# A nanobody against a MafI family immunity protein

The binder covers a mostly helical face of its target, a MafI family immunity protein from *Kribbella amoyensis*. Greasy side chains sit there among many acidic ones, with an occasional basic residue. The binder is a nanobody, which reaches this face with its three CDR loops and part of its framework. Every structure and every effect on binding described here is a structure model's reasonable guess; nothing has been measured.

Target sequence, possibly one domain of the full protein: MWWRKRTGSARTPGRVDKVGWDDLLGRLRAVVLDVEASLAPERVQTIWELIDVGEPGIALELLCANLDDLEIEISSSTFTAIKAAGLTMQVDPSYWEVLQVAER

Starting nanobody: QVQLVESGGGLVQAGGSLRLSCVVSGSISSIYLMGWYRQAPGKQRELVAAIYHTGIIAYVDSVKGRFTISKDNAKKTVYLQMNSLKPEDTADYFCNLLDIRKVSDDVWGQGTQVTVSS

Backbone model:
């Protein structure tokens, strides 16, 4: 199972219109900006590169895995944005279900 | 411990082709991202192409249609076929392996130089 040549198409919800997709990307970029100071610069660069080449689902996986591994506490609003993006892109929920969310 | 060894770089005329290889030794996680990056003198290292463990492939715009990333799981090797090379493709090319699910330092190869003459 080492080949899957098309990027994004099988994982993109078929009913997300252009406006909804642009809104998702904008919200994902805002999440990255919000937390990037807490992450290693090379990881932040990779996350941005993945978004820019049209793989925001993989970028979200990487973002969540780094937040979890570094035990970064995120705001409730940031968690909500992450979860919404992940559901739209059909990312495995285990990536965000483990994140540490500030109670205030 | 995982190691990456690049090969296949060299000197080529503009319009020519090269094929880079990245051989992986050691154990690889089931969830990974592998990529080719390049760094020209005085510039920041930048992504060229990536391949996700599911087979999803991504390219930066400057190489789309000219470069092809692929892998051979049996040989634990990732390739970068570079066609229609331009002088601006001149750089040191690095293979990278990232385990997405756990804390790790990326694994980088030592690089292989590609020089494209006009």
């Amino acid at each position: 199972m080492w080949w899957r040549k098309r990027t994004g198409s099988a994982r993109t919800p078929g009913r997300v219109d252009k406006v909804g997709w642009d809104d998702l990307l904008g919200r994902l970029r805002a999440v990255v900006l919000d937390v990037e100071a807490s992450l290693a610069p090379e990881r932040v660069q990779t996350i941005w590169e993945l978004i820019d080449v049209g793989e925001p689902g993989i970028a979200l996986e990487l973002l969540c895995a780094n937040l979890d591994d570094l035990e970064i506490e995120i705001s409730s609003s940031t968690f909500t944005a992450i979860k919404a993006a992940g559901l739209t892109m059909q990312v495995d929920p285990s990536y965000w279900e483990v994140l540490q969310v500030a109670e205030r | 411990q995982v190691q990456l060894v690049e090969s296949g770089g060299g000197l080529v005329q503009a319009g020519g082709s090269l094929r880079l290889s990245c051989v992986v030794s050691g154990s690889i996680s089931s969830i990974y991202l592998m990529g080719w990056y390049r760094q020209a003198p005085g510039k920041q290292r930048e992504l060229v192409a990536a391949i996700y463990h599911t087979g999803i492939i991504a390219y930066v715009d400057s190489v789309k249609g000219r470069f092809t990333i692929s892998k051979d799981n049996a040989k634990k090797t990732v390739y970068l076929q570079m066609n229609s090379l331009k002088p601006e493709d001149t750089a040191d090319y690095f293979c990278n392996l990232l385990d997405i699910r756990k804390v790790s330092d990326d694994v980088w190869g030592q690089g292989t130089q590609v020089t494209v003459s006009s």

Residues are numbered sequentially along each chain. In the starting model, the binder's Leu33 (CDR1) rests on target Leu50. In CDR2, Tyr52 covers Ile58 and hydrogen-bonds to Glu61, Ile56 lies against Glu55, and Ala58 meets Val53. In CDR3, Leu98 sits on Leu62, Ile100 on Glu61 and Val103 on Asp69, while Arg101 reaches Ser94 and Tyr95, and Asp106 forms a salt bridge with Arg43. Framework residues Arg45 and Leu47 add backbone hydrogen bonds to Gln45 and Glu49.

Each design changes the incumbent, the best design so far. If the prediction improves, all its substitutions are carried forward; if not, all are dropped.

## I57W and R101V

This design puts Trp at 57 in CDR2 and Val at 101 in CDR3. It is predicted to bind far worse, so the incumbent stays. Ile57 only grazes target Glu55, but Arg101 hydrogen-bonds to Ser94 and Tyr95 and lies against Tyr95. Valine cannot make those hydrogen bonds, which probably hurts, though Trp57 may share the blame. The model finds no trustworthy placement for the variant.

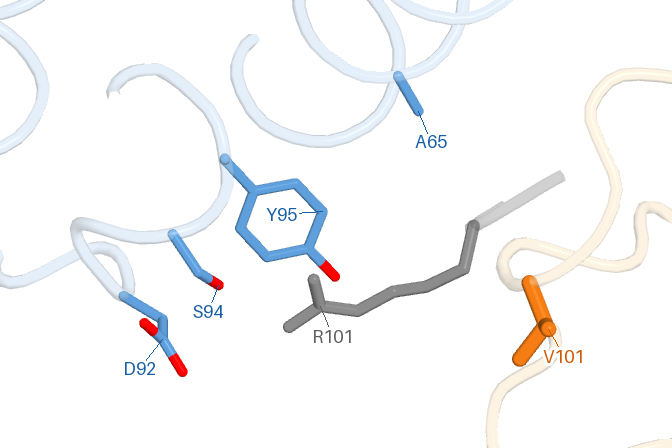
Close-up of R101V laid onto the earlier design's pose, with the old side chain gray, the new one orange, and target Ala65, Asp92, Ser94 and Tyr95 blue. Only one of the repeated predictions is pictured each time, with dashes for its possible hydrogen bonds; the description keeps to bonds found in a majority of the models.

## Y52F and Y59T

Two CDR2 tyrosines change here, to Phe at 52 and Thr at 59. The calculation disfavors the pair, and the incumbent is kept. Tyr52 rests on target Ile58 and hydrogen-bonds to Glu61, whereas Tyr59 makes only slight contact with Val53. Phe keeps the aromatic ring but lacks the hydroxyl, so losing the bond to Glu61 is a likely cost. The variant's pose is too uncertain to confirm it.

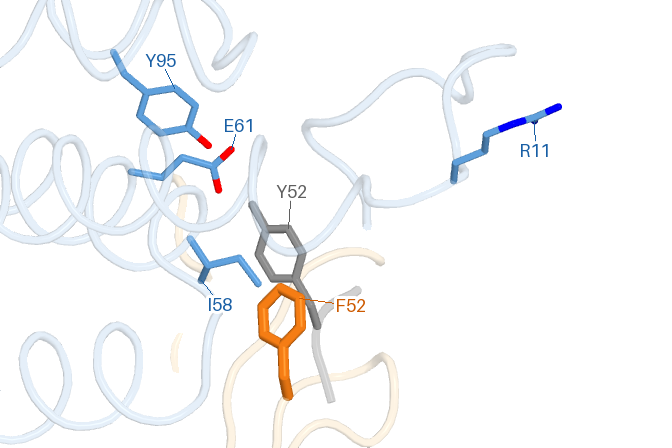
Close-up of Y52F, with target Arg11, Ile58, Glu61 and Tyr95.

## T54S and I56L

Both substitutions fall in CDR2: Ser at 54 and Leu at 56. The modelled interaction gets much weaker, and neither is retained. Thr54 has no lasting contact with the target, while Ile56 lies against Glu55. Leucine is as greasy as isoleucine and much the same size, so the contacts do not explain so large a loss, and the variant has no reliable pose to consult.

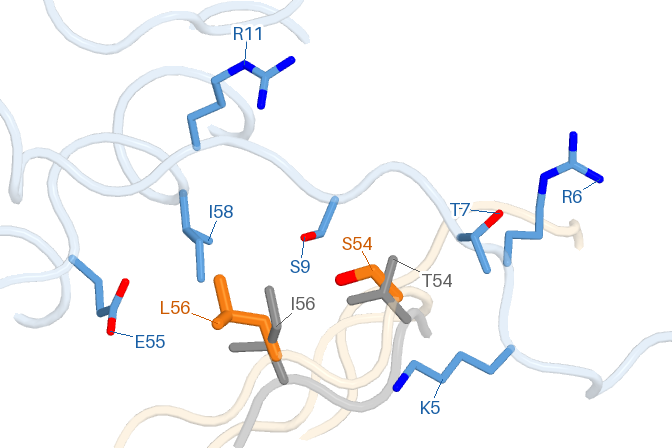
Close-up of I56L and T54S, with target Lys5, Arg6, Thr7, Ser9, Arg11, Glu55 and Ile58.

## L98I and V103A

CDR3 takes Ile at 98 and Ala at 103. This design is predicted to bind far better and becomes the incumbent, with both substitutions carried forward. Leu98 sat on target Leu62; Ile98 now sits on Thr46. Val103 touched only Asp69, whereas Ala103 meets Asn66, Asp69 and Leu70 and adds a backbone hydrogen bond to Asp69. The smaller side chain may let the loop come closer there.

Other contacts appear too: Tyr37 in the framework hydrogen-bonds to Glu49, and the backbones of Ile100 and Lys102 hydrogen-bond to Asn66 and Arg43. The two substitutions came together, so the gain cannot be divided between them.

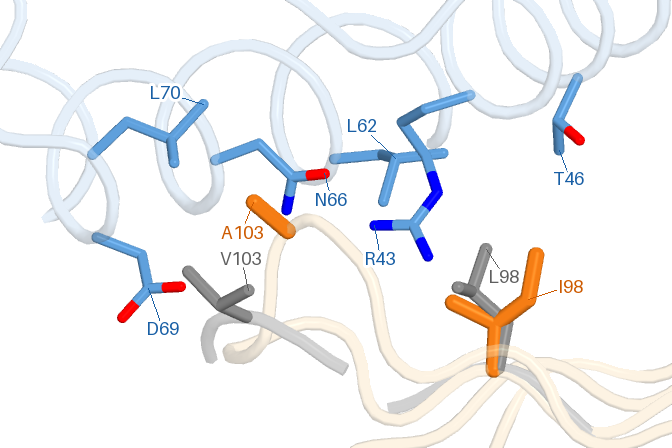
Close-up of V103A and L98I, the old binder laid onto the new pose, with target Arg43, Thr46, Leu62, Asn66, Asp69 and Leu70.

## I56V and I100L

Next come Val at 56 in CDR2 and Leu at 100 in CDR3. The calculation strongly disfavors this design, which is set aside. In the incumbent, Ile56 covers target Glu55 and Ile58; the shorter Val56 only skims Lys5 and Glu55. Leu100 stays on Leu62 and adds Ile58, but its backbone hydrogen bond moves from Asn66 to Tyr95.

Elsewhere, Tyr37 loses its bond to Glu49, Ile98 its contact with Thr46, and Lys102 its backbone bond to Arg43. A few new contacts, such as Leu33 on Ile58, do not make up for this in the prediction. Which substitution causes the rearrangement is unclear.

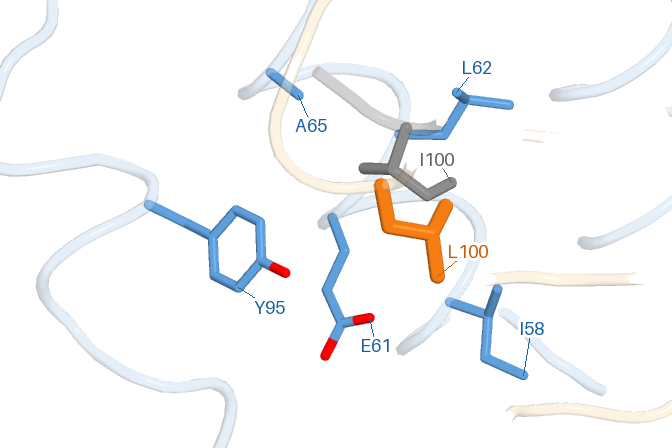
Close-up of I100L, with target Ile58, Glu61, Leu62, Ala65 and Tyr95.

## G55S and I98V

This design places Ser at 55 in CDR2 and Val at 98 in CDR3. It is predicted to bind far worse, and the incumbent remains. Gly55 has no steady partner on the target, while Ile98 rests on Thr46. Valine is one carbon shorter than isoleucine and may fill that spot less well. Glycine is also unusually flexible, so Ser55 cannot be ruled out as the cause, and the pose is not dependable.

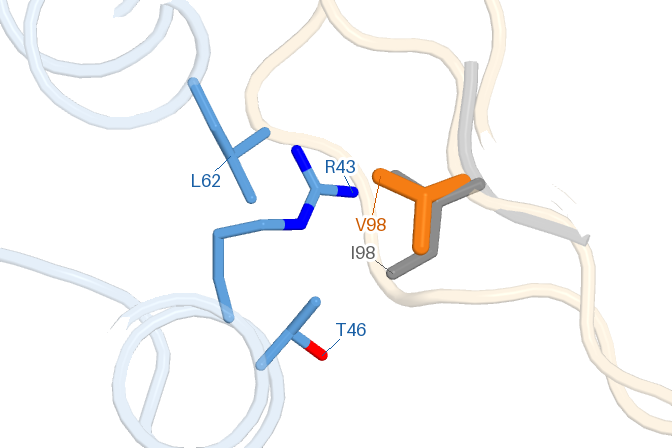
Close-up of I98V, with target Arg43, Thr46 and Leu62.

## I31L and L33N

CDR1 changes twice, to Leu at 31 and Asn at 33. The modelled interaction weakens greatly, and both substitutions are dropped. Ile31 just reaches target Tyr95, but Leu33 lies squarely on Leu50. Asparagine sets a polar group against that greasy side chain, a probable reason for the loss. With no settled pose, the share owed to Leu31 stays unknown.

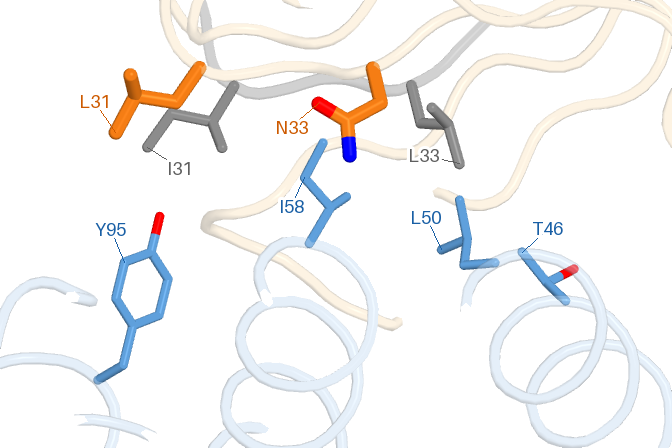
Close-up of L33N and I31L, with target Thr46, Leu50, Ile58 and Tyr95.

## G55H and R101K

His goes in at 55 in CDR2 and Lys at 101 in CDR3. The design is predicted to bind far worse and is not kept. Lys101 preserves the positive charge and the same light touches on target Ala65, Asp69 and Tyr95 that Arg101 makes in the incumbent. His55, like Gly55, finds no steady partner.

The losses lie nearby: Ile56 comes away from Glu55, and the backbone of Ile100 gives up its hydrogen bond to Asn66. A bulky side chain in place of glycine may disturb CDR2, but the pair leaves this unproven.

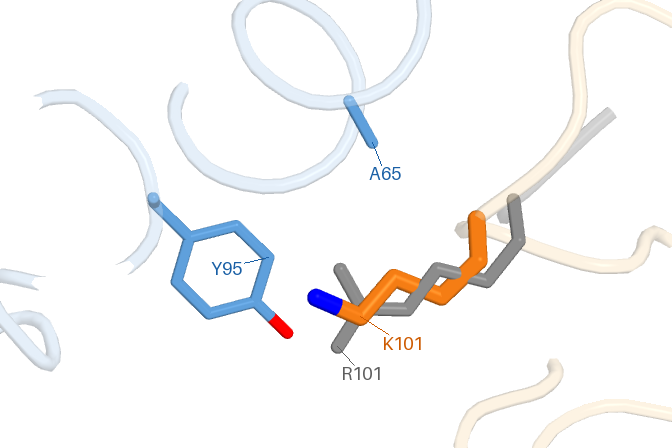
Close-up of R101K, with target Ala65 and Tyr95.

## I57T and I100V

Thr replaces Ile at 57 in CDR2, and Val replaces Ile at 100 in CDR3. The calculation favors this design, which becomes the incumbent; both substitutions are carried forward. The listed contacts hardly move. Thr57 still just grazes target Glu55, and Val100 still sits on Leu62 with its backbone hydrogen-bonded to Asn66. The contacts therefore do not say where the gain comes from, or which substitution supplies it.

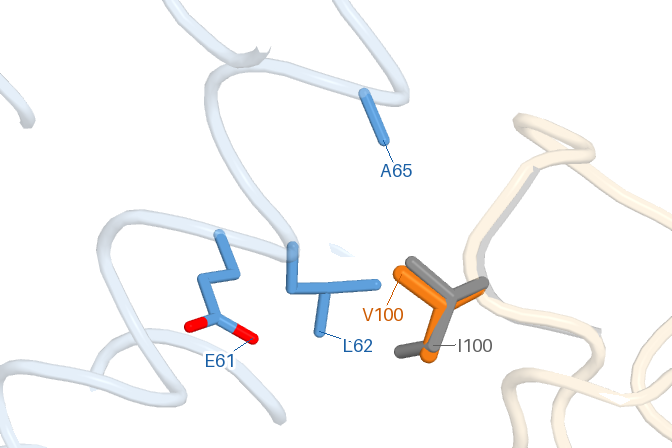
Close-up of I100V, with target Glu61, Leu62 and Ala65.

## R101W and A103K

Two large side chains enter CDR3: Trp at 101 and Lys at 103. The design is predicted to bind far worse, so the incumbent holds. Trp101 gains contact with target Ala65, Asp68 and Tyr95. Lys103 keeps Asp69 but gives up Asn66, Leu70 and the backbone hydrogen bond that Ala103 makes to Asp69.

The backbone bonds from Val100 to Asn66 and from Lys102 to Arg43 vanish as well. The added bulk probably displaces the loop, at a cost that opposite charges at Lys103 and Asp69 do not repay in the model.

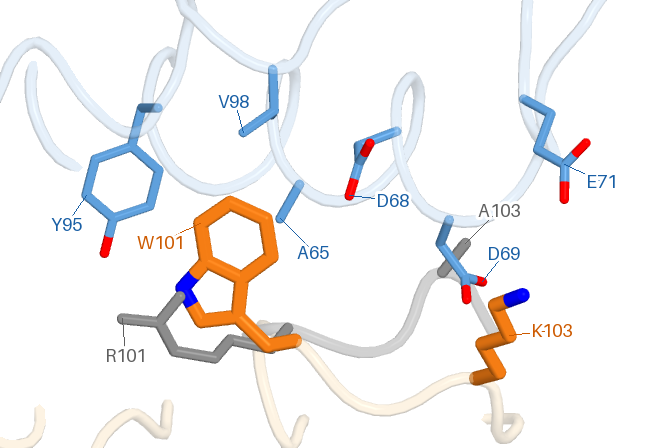
Close-up of A103K and R101W, the old binder laid onto the new pose, with target Ala65, Asp68, Asp69, Glu71, Tyr95 and Val98.

## I98Y and D99W

Aromatic residues take two neighboring CDR3 positions, Tyr at 98 and Trp at 99. The modelled interaction becomes far weaker, and the incumbent is unchanged. Tyr98 is well supplied with contacts: it covers target Arg43, Thr46 and Leu62, and its side chain hydrogen-bonds to Asn66 and to the backbone of Arg43. Trp99 adds a backbone hydrogen bond to Arg43, and Lys102 turns to Asp69.

Yet the whole pose shifts. Ala58 leaves Val53, and Val100 loses both Leu62 and its backbone bond to Asn66. Two rings may simply be too large for the incumbent's arrangement.

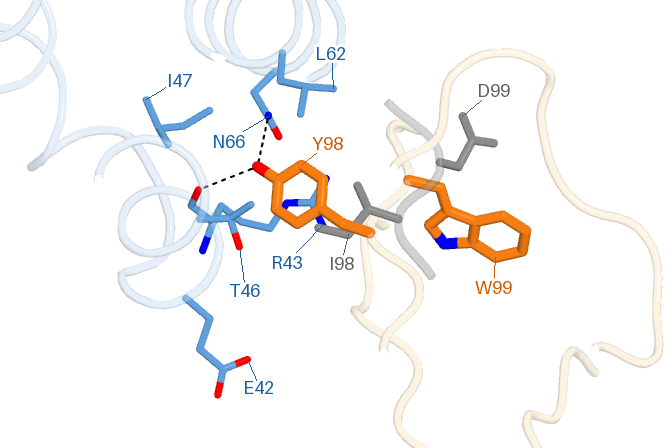
Close-up of I98Y and D99W, with target Glu42, Arg43, Thr46, Ile47, Leu62 and Asn66.

## L33M and I56Y

Met is placed at 33 in CDR1 and Tyr at 56 in CDR2. The calculation strongly disfavors the result, and neither substitution stays. Met33 still rests on target Leu50, as Leu33 does. Tyr56 leaves Glu55 and Ile58 for Lys5, and its side chain hydrogen-bonds to the backbone of Ser9. Losing the greasy contact with Ile58 may matter, but Met33 is not cleared by keeping its partner.

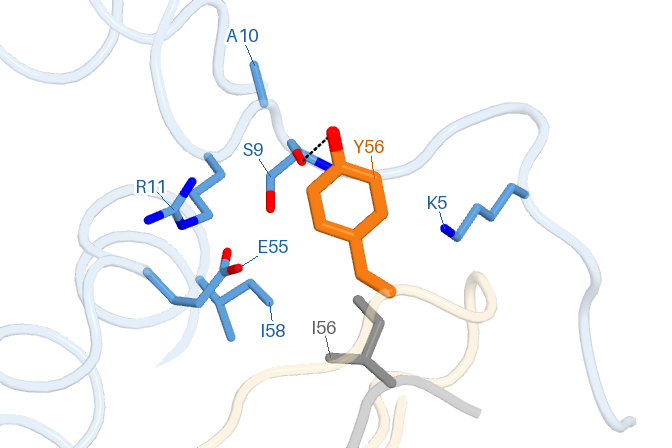
Close-up of I56Y, with target Lys5, Ser9, Ala10, Arg11, Glu55 and Ile58.

## I31L and I98D

Leu returns at 31 in CDR1, now with Asp at 98 in CDR3. This design is predicted to bind far worse and goes no further. Ile31 makes faint contact with target Tyr95, and Ile98 sits on Thr46. Aspartate swaps a greasy side chain for a charged one, a plausible source of the loss. No reliable pose emerges, and Leu31 has yet to be tried alone.

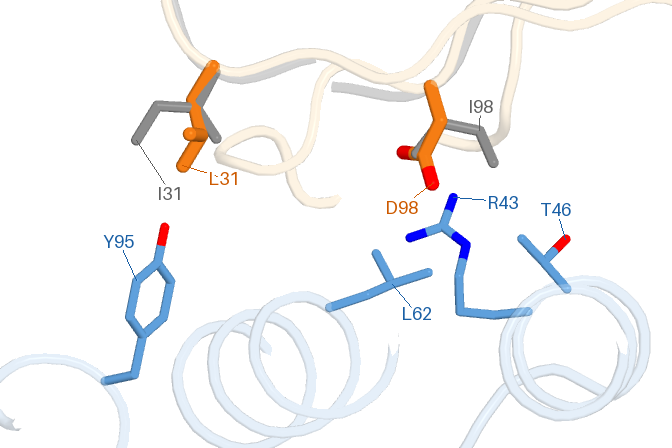
Close-up of I98D and I31L, the variant laid onto the earlier design's pose, with target Arg43, Thr46, Leu62 and Tyr95.

## L33A and A58L

One side chain shrinks and another grows: Ala at 33 in CDR1, Leu at 58 in CDR2. The modelled interaction is much weaker, and the incumbent survives. Leu33 covers target Leu50, and little Ala58 lies against Val53. Alanine offers Leu50 far less greasy surface, while leucine may crowd the spot by Val53. Either could be responsible, and the model commits to no pose.

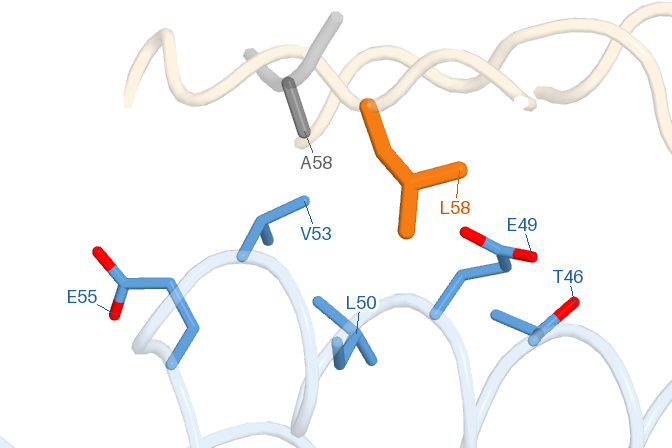
Close-up of A58L, with target Thr46, Glu49, Leu50, Val53 and Glu55.

## Y52F and S104N

Phe is tested again at 52 in CDR2, this time beside Asn at 104 in CDR3. The design is predicted to bind far worse and is discarded. Here the pose can be read: Phe52 stays on target Ile58 but loses both its packing and its hydrogen bond to Glu61. That fits the missing hydroxyl.

Ser104 only brushes Arg43, and Asn104 makes similarly light contact with Ala40, Arg43 and Leu70. Framework Trp108 also loses its hydrogen bond to Glu42, so Phe52 may not account for everything.

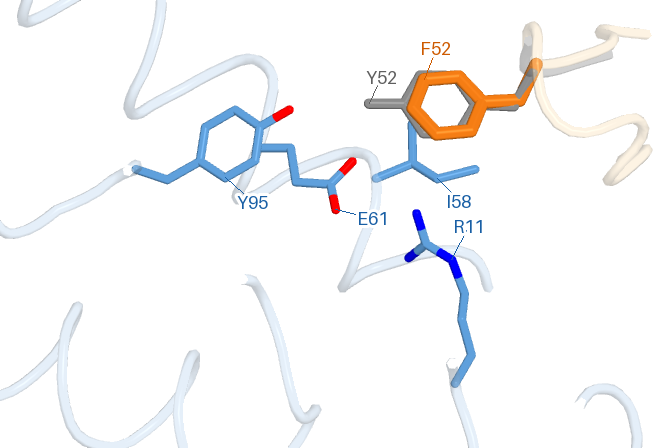
Close-up of Y52F, with target Arg11, Ile58, Glu61 and Tyr95.

## A103D and D106E

Two acidic residues go into CDR3, Asp at 103 and Glu at 106. The calculation strongly disfavors them, and both are dropped. Ala103 fits against target Asn66, Asp69 and Leu70, so an aspartate there probably meets repulsion from Asp69. Asp106 pairs with Arg43 while sitting near the like-charged Glu42. Glu106 keeps the charge on a longer side chain, but without a dependable pose its effect cannot be read.

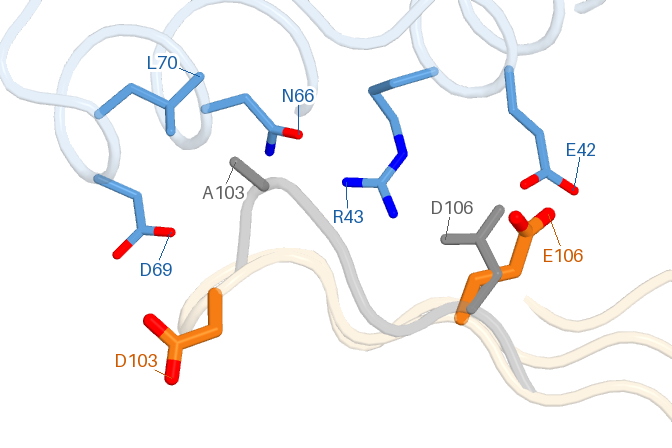
Close-up of A103D and D106E, the variant laid onto the earlier design's pose, with target Glu42, Arg43, Asn66, Asp69 and Leu70.

## Y59W and S104I

Trp goes to 59 in CDR2 and Ile to 104 in CDR3. The design is predicted to bind far worse, leaving the incumbent in place. Both original residues touch the target only lightly, Tyr59 at Val53 and Ser104 at Arg43. Such thin contacts do not explain a large loss, and the variant's placement is too uncertain to help.

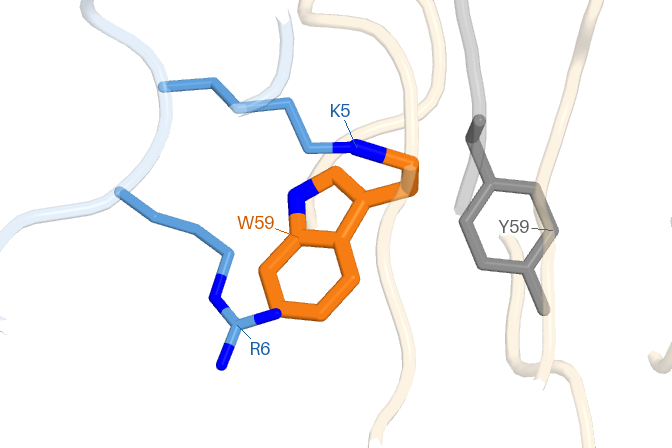
Close-up of Y59W, with target Lys5 and Arg6.

## Y59I and D106R

Ile now takes position 59 in CDR2, and Arg takes 106 in CDR3. The modelled interaction weakens greatly, and neither substitution is adopted. Arg106 finds new partners, with side-chain hydrogen bonds to target Thr46 and the backbone of Glu42. But the salt bridge to Arg43 is gone, and two positive charges now sit close together, a likely penalty.

Trp108 also loses its bond to Glu42. Ile59 has no steady contact, though neighboring Val60 picks up Val53.

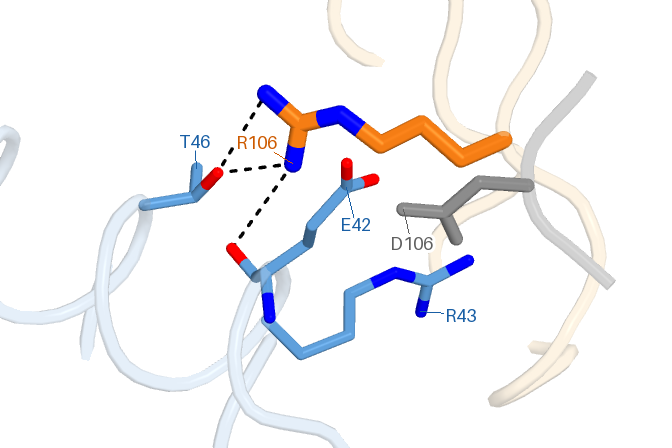
Close-up of D106R, with target Glu42, Arg43 and Thr46.

## Y52H and K102E

His is placed at 52 in CDR2 and Glu at 102 in CDR3. This design is predicted to bind far worse, and the incumbent stands. His52 keeps target Ile58 and the hydrogen bond to Glu61, losing only its packing on Glu61. Lys102 gives its backbone bond to Arg43 away for light touches on Arg43, Asn66 and Asp69.

Val100 also loses its backbone bond to Asn66. A negative side chain near Asp69 is probably unwelcome, though His52 may contribute.

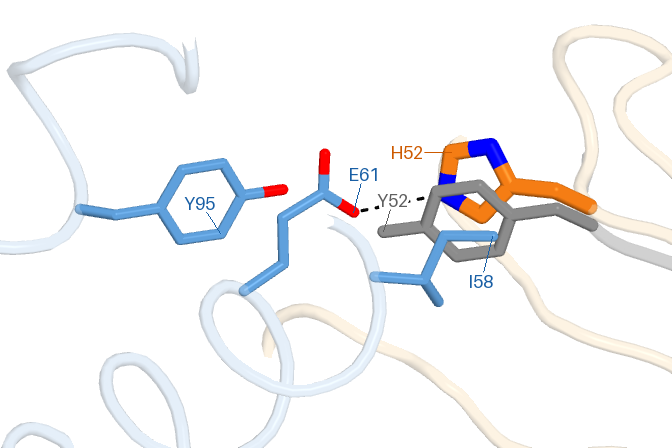
Close-up of Y52H, with target Ile58, Glu61 and Tyr95.

## The final design

The best design carries L98I, V103A, I57T and I100V, and is predicted to bind far better than the starting nanobody. Its modelled interface is confident.

Final nanobody: QVQLVESGGGLVQAGGSLRLSCVVSGSISSIYLMGWYRQAPGKQRELVAAIYHTGITAYVDSVKGRFTISKDNAKKTVYLQMNSLKPEDTADYFCNLIDVRKASDDVWGQGTQVTVSS

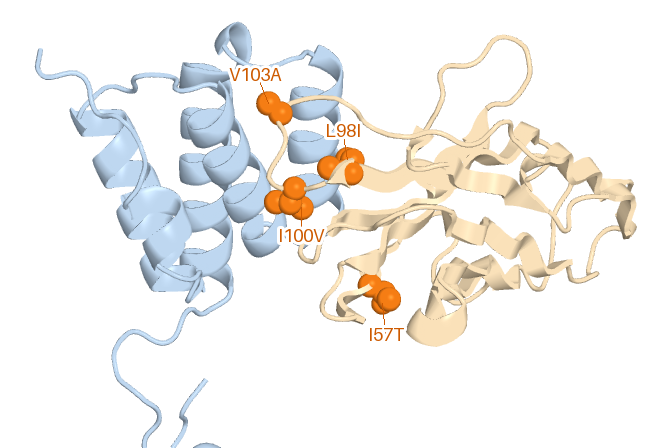
The whole final complex, target pale blue and binder pale orange, with the side chains that differ from the start as orange spheres.

## What this target wants from a binder

The predictions favor a greasy side chain at 33 over Leu50, with leucine the best tried; Asn, Ala and even Met all appear in losing designs. At 52 they favor tyrosine, which offers a ring to Ile58 and a hydrogen bond to Glu61. Isoleucine at 56 covers Glu55 and Ile58, and no replacement tried there holds up. Small Ala58 suits Val53.

In CDR3, Ile98 beside Thr46 and compact Ala103 beside Asn66, Asp69 and Leu70 arrive together with the largest gain. Val100 on Leu62 belongs to a later, smaller one. The backbones of 100, 102 and 103 also hydrogen-bond to the target, so the loop's shape appears to matter as much as its side chains. At 106, an aspartate answers Arg43.

The predictions advise against added acid near Asp69, a positive charge facing Arg43, and bulk at 103. New contacts alone are a poor guide, since several losing designs gain some. Nearly every lesson keeps a doubt, because the substitutions were always made in pairs; testing them singly would show which ones matter.